The target is a GIY-YIG catalytic domain-containing protein from Eubacteriales: MKDKKSKKALRAQYEERTITGGVYVIRNTQSGQILLESTTDLTGSRNRFDFARKTGAGVNLKLQRDWSHLGGDQFEFEVLETLDKSETQTGEAFAEDLEVLEEFWQEKLKDAYFY

The starting binder is an antibody Fv: VH: QVQLQESGPGLVAPSQSLSITCTVSGFLLNGYSMNWVRQPPGKGLEWLGMIFNPIYTEYNSALKSRLSISKDNSKSQVFLKMNSLHTDDTARYYCARTKILVLVYWGQGTTVTVSS VL: DIVLTQSPASLSASVGETVTITCRASGNIRNALAWYQQKQGKSPQLLVYYGNKLADGVPSRFSGSGSGTQYSLKINSLQPDDFGSYYCQHASSTSTFGGGTKLEIK

Folding the sequences together gives this model.
Amino acid sequence: MKDKKSKKALRAQYEERTITGGVYVIRNTQSGQILLESTTDLTGSRNRFDFARKTGAGVNLKLQRDWSHLGGDQFEFEVLETLDKSETQTGEAFAEDLEVLEEFWQEKLKDAYFY
Amino acid sequence: QVQLQESGPGLVAPSQSLSITCTVSGFLLNGYSMNWVRQPPGKGLEWLGMIFNPIYTEYNSALKSRLSISKDNSKSQVFLKMNSLHTDDTARYYCARTKILVLVYWGQGTTVTVSS
Amino acid sequence: DIVLTQSPASLSASVGETVTITCRASGNIRNALAWYQQKQGKSPQLLVYYGNKLADGVPSRFSGSGSGTQYSLKINSLQPDDFGSYYCQHASSTSTFGGGTKLEIK
Repeated sequence: MKDKKSKKALRAQYEERTITGGVYVIRNTQSGQILLESTTDLTGSRNRFDFARKTGAGVNLKLQRDWSHLGGDQFEFEVLETLDKSETQTGEAFAEDLEVLEEFWQEKLKDAYFY
Repeated sequence: QVQLQESGPGLVAPSQSLSITCTVSGFLLNGYSMNWVRQPPGKGLEWLGMIFNPIYTEYNSALKSRLSISKDNSKSQVFLKMNSLHTDDTARYYCARTKILVLVYWGQGTTVTVSS
Repeated sequence: DIVLTQSPASLSASVGETVTITCRASGNIRNALAWYQQKQGKSPQLLVYYGNKLADGVPSRFSGSGSGTQYSLKINSLQPDDFGSYYCQHASSTSTFGGGTKLEIK
């Protein structure tokens, strides 16, 4: 009984330590204009977006004018691609991979209306 | 641990439709791009298409009139459908997950033979 | 619309030799070029991405180089396990593979 609970707790702790980055867009649903960014901490970026929606505080600088006029409810956060960091990968190498991923998505969405 | 497994019909008659399922585990399908690639016997790799988040698809332009890719995130499955089969469609069919836009995780593939 | 021309189509070499495989793109692909190895009877495996970045677990005797429209895969000091097929890939909105290079033991 203790061994099963201990293994479950260890697996959950290990999974919580997985570093997950990615590429996402924040879309102005009125204009269709998007902000495309990469991040080494996808959960953190989503949490910052959610916080800005709820409170109006911490709004991304590029979005602030439209956010003031439209309100946070007119913006959506959409993950385009997720990237997990490997245990053997340095933080610098992980950041470089995310830059590559961002460049691809910029090219993929080259006809979009960017902030 | 990321795993991908293709499941297909094995043998299909010409002019019929092909349906292949890729079942994945070790990751949440929502958040990743998935690809289909085929390889005829003794020949090279041919990219068929991909499905992006949330439901965007891209197809090989030469084949796109016959292809449909879809997914079910709750079942961890990606689907390939190809209509109007020819004997030239005989191949090993792979699903693959992207990492940094390249195909890092591959299934073992499933062989489909199109013959009367 | 990008076409990849991979050369040579086949190559014979001895263990310990150094070989180079090339991939030419019909237009500037901005380093969106990957290299794969496929051993007989196995699924393809990534070797190099973004033109020159080595994938996790790939020995340093493999290297990618090039830019714009011209790319190469170099394999130093060939090992017995290196025989098989090699493919370049352009990963873009319409992905494509090169025709492949079969590397055989001399």

The site spans target strands (R27 and E78 to L83) and a helical surface from D97 to L109, where hydrophobic residues lie among charged ones. Binder residues are marked HC (heavy chain) or LC (light chain), unmarked residues are the target's, and numbering is sequential along each chain. All structures and binding changes here are computed, and none has been checked by experiment. Each candidate is built on the reference, the best design so far.

## LC S92L

If LC S92L goes into CDR-L3, where serine only grazes F104, is the complex more or less stable?

More stable, by prediction, and this candidate becomes the reference. Leucine packs against E107, probably because its longer side chain reaches surface that serine leaves uncovered.

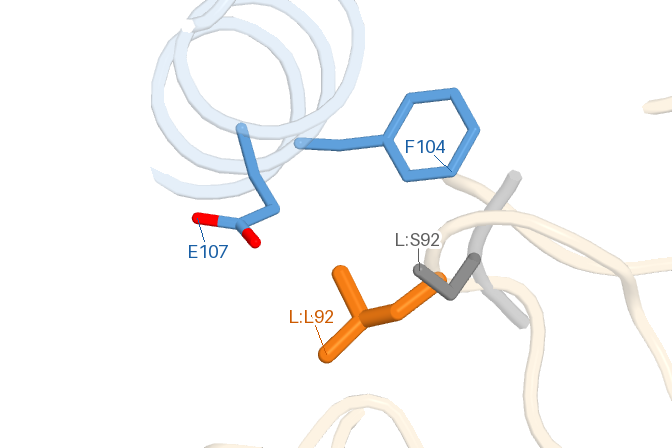
LC S92L beside target F104 and E107, with the old side chain gray, the new one orange and target residues blue. Here and below, any dashes link polar atoms that lie close in one sampled model; some don't hold up in repeat predictions, and the text doesn't count them.

## HC L101N + LC Y50F + LC L92I

HC L101 rests on F104, LC Y50 contacts V100 and hydrogen-bonds to E103, and LC L92 meets E107. Which binds more strongly, the reference or HC L101N + LC Y50F + LC L92I?

The reference, in the model. Asparagine and isoleucine keep the old partners, while phenylalanine touches D97, V100 and F104 but cannot bond to E103. The pose shifts, breaking bonds from HC G31 to T82 and HC N53 to V79. These losses may explain the decline, but no single edit can be blamed.

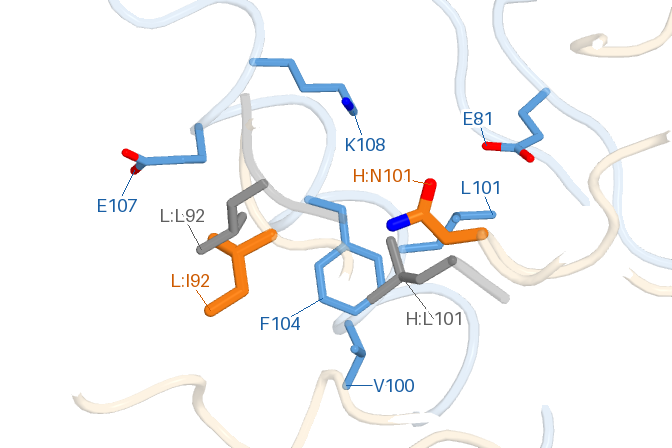
HC L101N and LC L92I with target L101, F104, E107 and K108.

## HC Y32H + HC I100F + LC A32R

Does HC Y32H + HC I100F + LC A32R improve the fit? HC Y32 touches T82 and bonds to D84, HC I100 lies against L83, D97 and V100, and LC A32 has no steady partner.

Yes, predicted binding improves, and all three are carried forward. Histidine hydrogen-bonds to T82. Phenylalanine adds L101 and a backbone bond to E81, while arginine lies on F104 and forms salt bridges with E103 and E107. Fuller hydrophobic packing and complementary charge plausibly outweigh a few lost hydrogen bonds, though each edit's share is unknown.

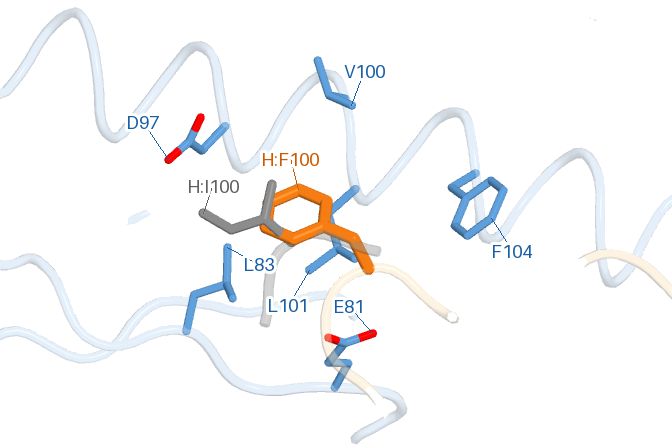
HC I100F among target E81, L83, D97, V100, L101 and F104.

## HC P54V

HC P54, in CDR-H2, sits against E78. Which way does binding move with HC P54V?

Sharply downward, by prediction. The candidate has no reliable pose, so its contacts offer no explanation. Proline's ring may hold the loop in a shape that valine cannot maintain.

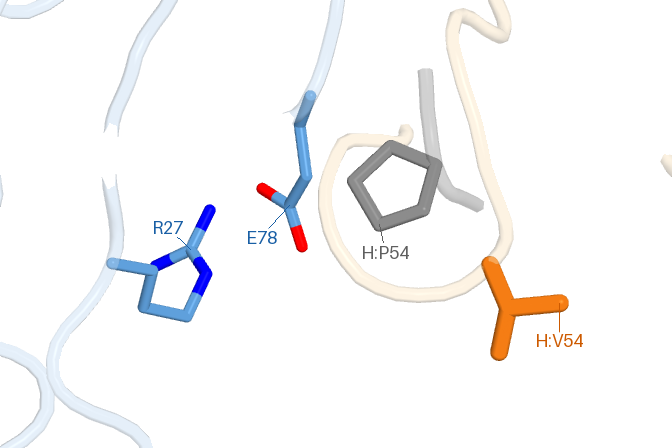
HC P54V laid onto the earlier design's pose, near target R27 and E78.

## LC Y50L

Suppose LC Y50L replaces the CDR-L2 tyrosine that rests on V100. Is that an upgrade?

No, a predicted downgrade. Leucine still meets V100, although HC F52 loses L80 elsewhere. The local contacts explain little; tyrosine's broad ring and hydroxyl may better suit this partly acidic surface.

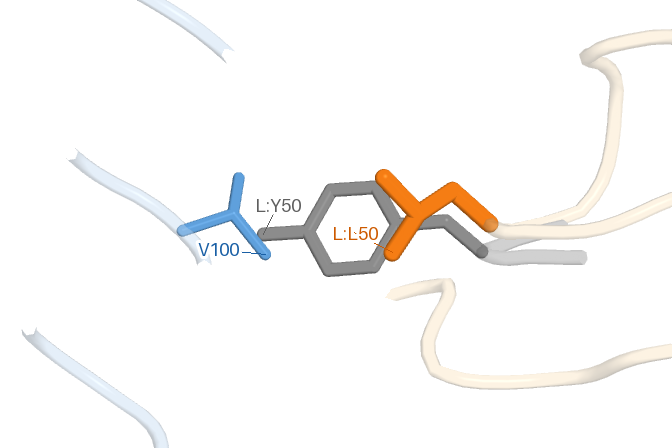
LC Y50L at target V100, with the old binder laid onto the new pose.

## HC P54G

With HC P54G removing the ring that touches E78, is the complex more or less stable?

Less stable in the model, though the drop is smaller than with valine. Glycine makes no lasting contact, and HC F52 picks up K108. Both results fit a role for proline in shaping the loop.

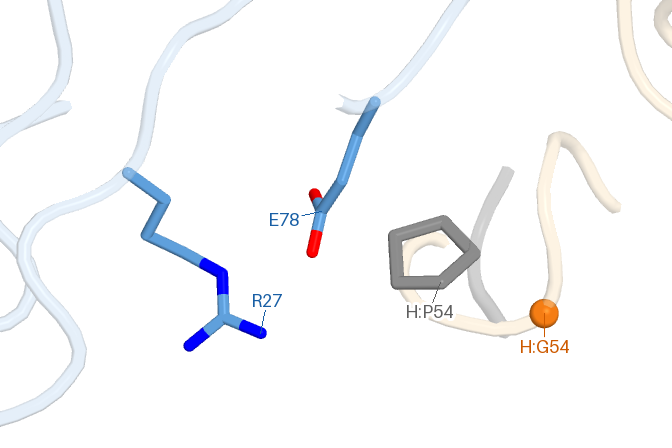
HC P54G near target R27 and E78.

## HC P54L + HC F100D + LC L92G

How does HC P54L + HC F100D + LC L92G rank against the reference? HC P54 touches E78, HC F100 contacts E81, L83, D97, V100 and L101, and LC L92 covers F104 and E107.

The reference is predicted to bind far more strongly. The candidate adopts a different pose, with aspartate pairing with R46 and bonding to E78 and V79. Leucine merely brushes D111, and glycine has no steady partner. The new polar bonds apparently cannot replace the packing lost across three positions.

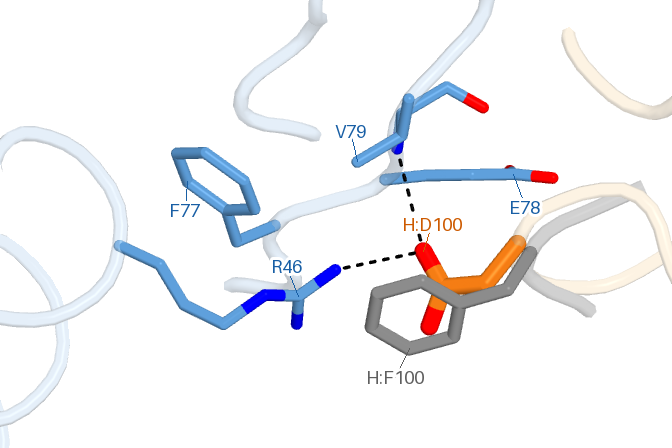
HC F100D with target R46, F77, E78 and V79, the old binder laid onto the new pose.

## HC F100W

HC F100, in CDR-H3, occupies the pocket lined by L83, D97, V100 and L101. Does HC F100W improve complementarity?

No, computed binding worsens. Tryptophan keeps the backbone bond to E81 and touches F104 but leaves V100. HC F52 also loses L80, and HC L101 loses K108, suggesting that the larger ring unsettles neighboring contacts.

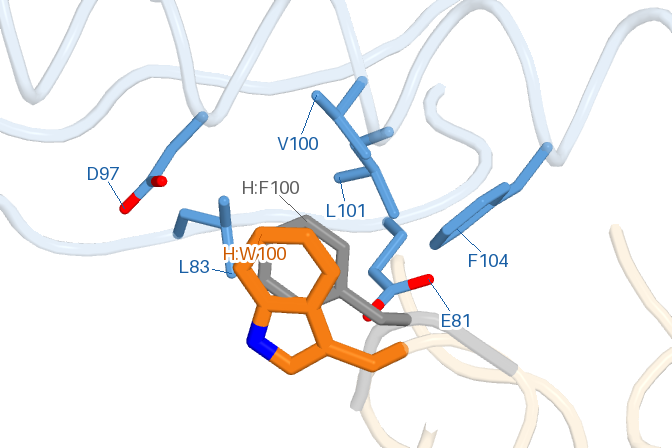
HC F100W among target E81, L83, D97, V100, L101 and F104.

## HC F52D + HC N53W + HC T98Y

What direction does binding take with HC F52D + HC N53W + HC T98Y? HC F52 contacts L80, W105 and L109, HC N53 bonds to the V79 backbone, and HC T98 grazes E81.

Steeply downward, by prediction, and no trustworthy pose emerges. Putting a charge against hydrophobic residues while adding two bulky rings could be disruptive, but the effects cannot be separated.

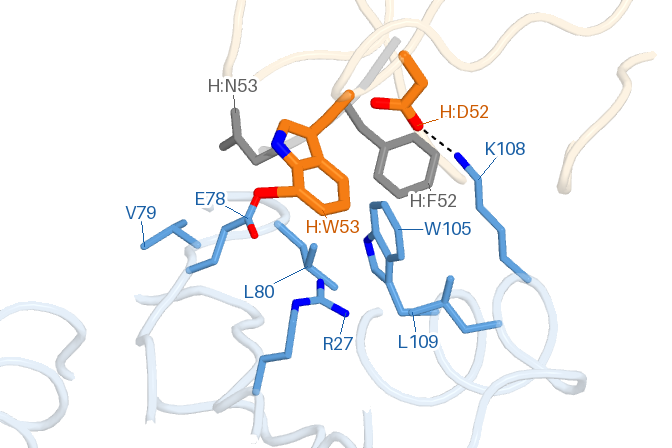
HC N53W and HC F52D near target V79, L80, W105 and L109.

## HC F100V

Would HC F100V be an upgrade over the ring nestled among L83, D97, V100 and L101?

No, the model makes it a downgrade. Valine touches all four, but the backbone bond to E81 goes and the pose shifts, moving HC F52 from L80 and L109 toward F104 and K108. The binder may have to reposition for the shorter side chain to reach.

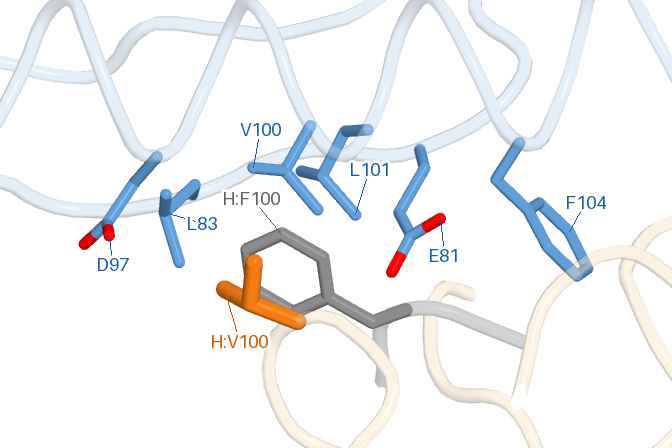
HC F100V among target E81, L83, D97, V100, L101 and F104.

## HC Y56W + HC F100L + LC L92G

HC Y56 hydrogen-bonds to R27, HC F100 sits in its pocket, and LC L92 covers F104 and E107. Does HC Y56W + HC F100L + LC L92G leave the complex more or less stable?

Much less stable, as modelled. Tryptophan trades R27 for W105, K108 and L109, leucine keeps only L83 and D97, and glycine makes a backbone bond to K108. The salt bridge from HC E58 to K108 also breaks. Thinner packing on the helical surface is a possible cause, with no one edit isolated.

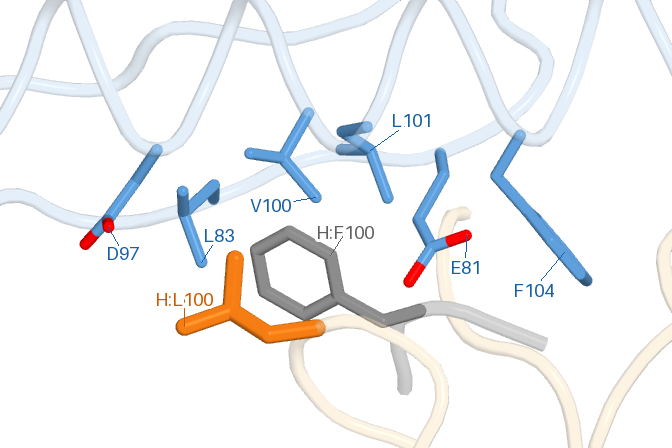
HC F100L, from the combined candidate, among target E81, L83, D97, V100, L101 and F104.

## HC F100L

Which binds more strongly, HC F100L alone or the reference, whose ring reaches L83, D97, V100 and L101?

The reference, by a wide predicted margin. Leucine again loses V100, L101 and the E81 bond, and CDR-H2 contacts rearrange. This edit could account for much of the previous decline. Since even the smaller valine fares better, shape seems to matter as well as size.

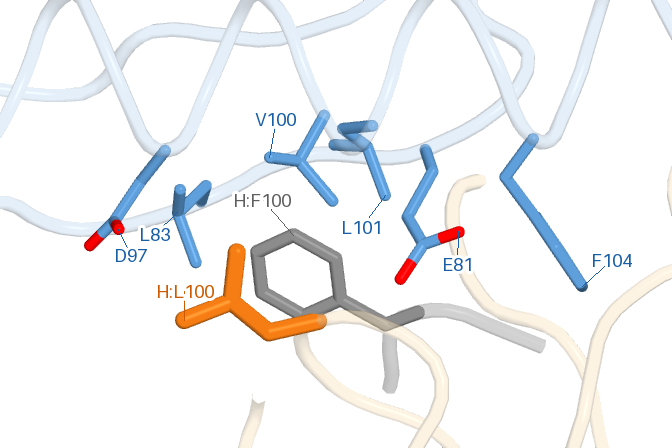
HC F100L alone among target E81, L83, D97, V100, L101 and F104.

## HC G31R + HC N53D + LC A91V

Does HC G31R + HC N53D + LC A91V improve the interface? HC G31 bonds backbone to backbone with T82, HC N53 bonds to the V79 backbone, and LC A91 has no regular contact.

No, predicted binding is far worse, with no dependable pose to inspect. Arginine might crowd the strand, and aspartate cannot donate a side-chain hydrogen bond as asparagine does, but neither idea is tested alone.

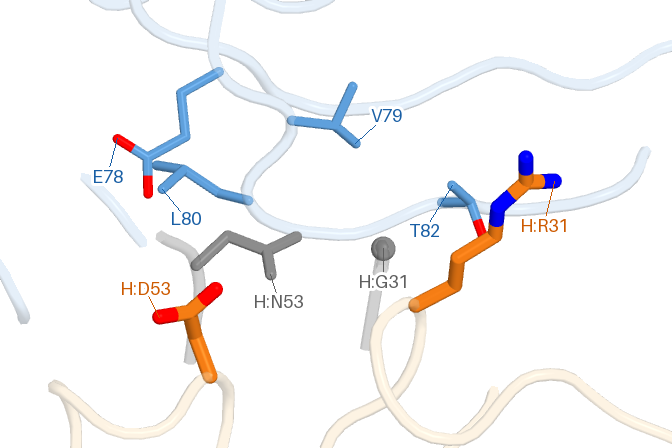
HC G31R and HC N53D near target E78, V79, L80 and T82.

## HC L101D

HC L101, in CDR-H3, lies against F104, W105 and K108. Where does HC L101D take binding?

Far downward in the prediction. Aspartate keeps F104 and forms a salt bridge with K108, but loses W105. HC M50 and HC E58 both lose K108, and HC F100 loses its E81 bond. The new ion pair probably cannot repay these losses and the cost of burying a charge beside aromatic rings.

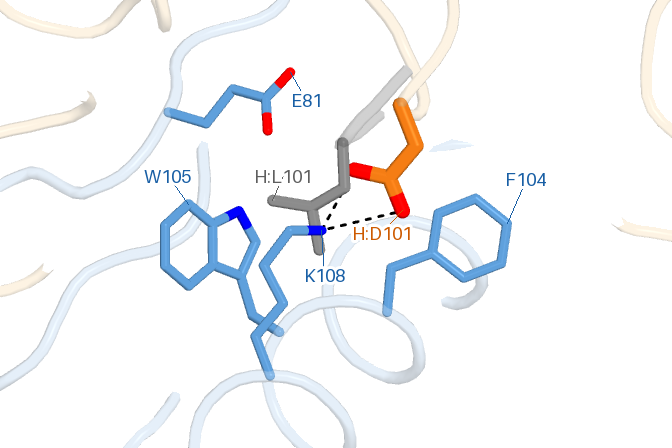
HC L101D with target E81, F104, W105 and K108.

## HC F52W

Suppose HC F52W replaces the CDR-H2 ring touching L80, W105 and L109. Is that an upgrade?

Yes, a predicted upgrade, and the candidate becomes the reference. Tryptophan keeps W105 and L109 and exchanges L80 for K108. Its broader ring likely covers more of this patch, including lysine's hydrocarbon stem.

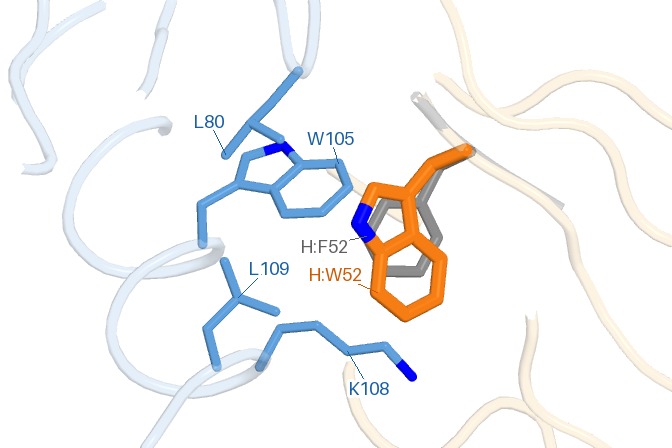
HC F52W with target L80, W105, K108 and L109.

## HC N53L + HC K99R + LC S93L

Is the complex more or less stable with HC N53L + HC K99R + LC S93L? HC N53 bonds to the V79 backbone, HC K99 rests on L83, and LC S93 has no steady partner.

Far less stable, by prediction. HC L53 meets E78 but gives up the V79 bond, HC R99 skims E81 and L83, and LC L93 skims K108 and K110. HC P54 loses E78 and HC Y56 loses R27, so a loosened hold on the strands may contribute.

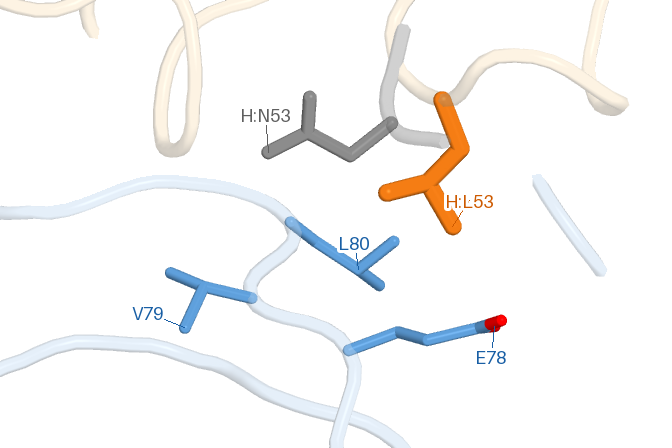
HC N53L near target E78, V79 and L80.

## HC K99R

How does HC K99R alone rank against the reference, whose CDR-H3 lysine lies on L83?

The reference is expected to bind much more strongly. Arginine keeps L83 and bonds to the D84 backbone, but the pose shifts and neighboring HC F100 loses L101, F104 and its E81 bond. Although the charge is conserved, the bulkier tip seems to unseat the loop, which may also have hurt the previous candidate.

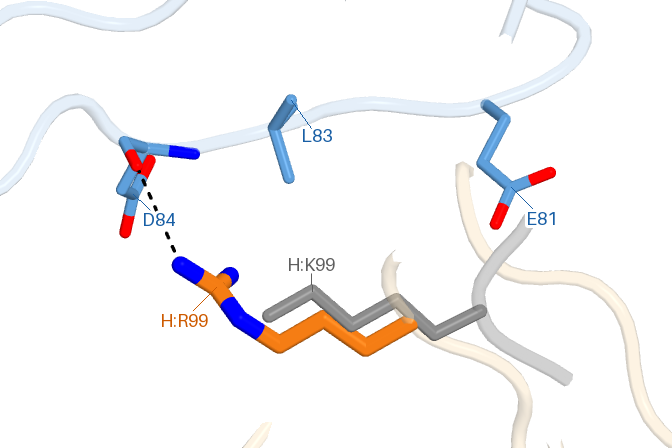
HC K99R with target E81, L83 and D84.

## What does this target want from a binder?

The best design carries HC Y32H + HC F52W + HC I100F + LC A32R + LC S92L. It has a confidently modelled interface and is predicted to bind far better than the starting antibody.

Its sequence is: VH: QVQLQESGPGLVAPSQSLSITCTVSGFLLNGHSMNWVRQPPGKGLEWLGMIWNPIYTEYNSALKSRLSISKDNSKSQVFLKMNSLHTDDTARYYCARTKFLVLVYWGQGTTVTVSS VL: DIVLTQSPASLSASVGETVTITCRASGNIRNRLAWYQQKQGKSPQLLVYYGNKLADGVPSRFSGSGSGTQYSLKINSLQPDDFGSYYCQHALSTSTFGGGTKLEIK

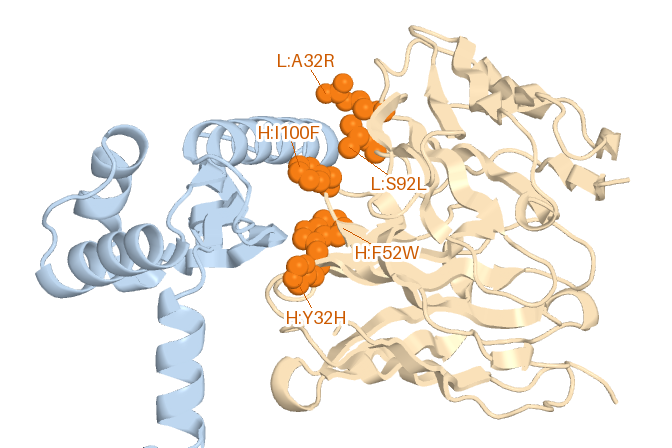
The final complex, with the target pale blue, the binder pale orange and side chains that differ from the start as orange spheres.

The predictions favor a hydrophobic core fitted to the helical surface. Phenylalanine at HC 100 suits the pocket around L83, V100 and L101 better than tryptophan, valine or leucine. Tryptophan at HC 52 and leucine at HC 101 cover W105 and K108, while leucine at LC 92 and tyrosine at LC 50 adjoin F104.

Around that core, the favored design pairs LC R30 and LC R32 with E107, and HC E58 with K108. It holds the strands through hydrogen bonds from HC G31 and HC H32 to T82, HC N53 to V79, and HC Y56 to R27, although these residues are not tested singly. Proline at HC 54 and lysine at HC 99 appear worth keeping.

The predictions argue against putting acidic side chains in the core, loosening CDR-H2, and gaining a new polar bond at the cost of packing around HC F100.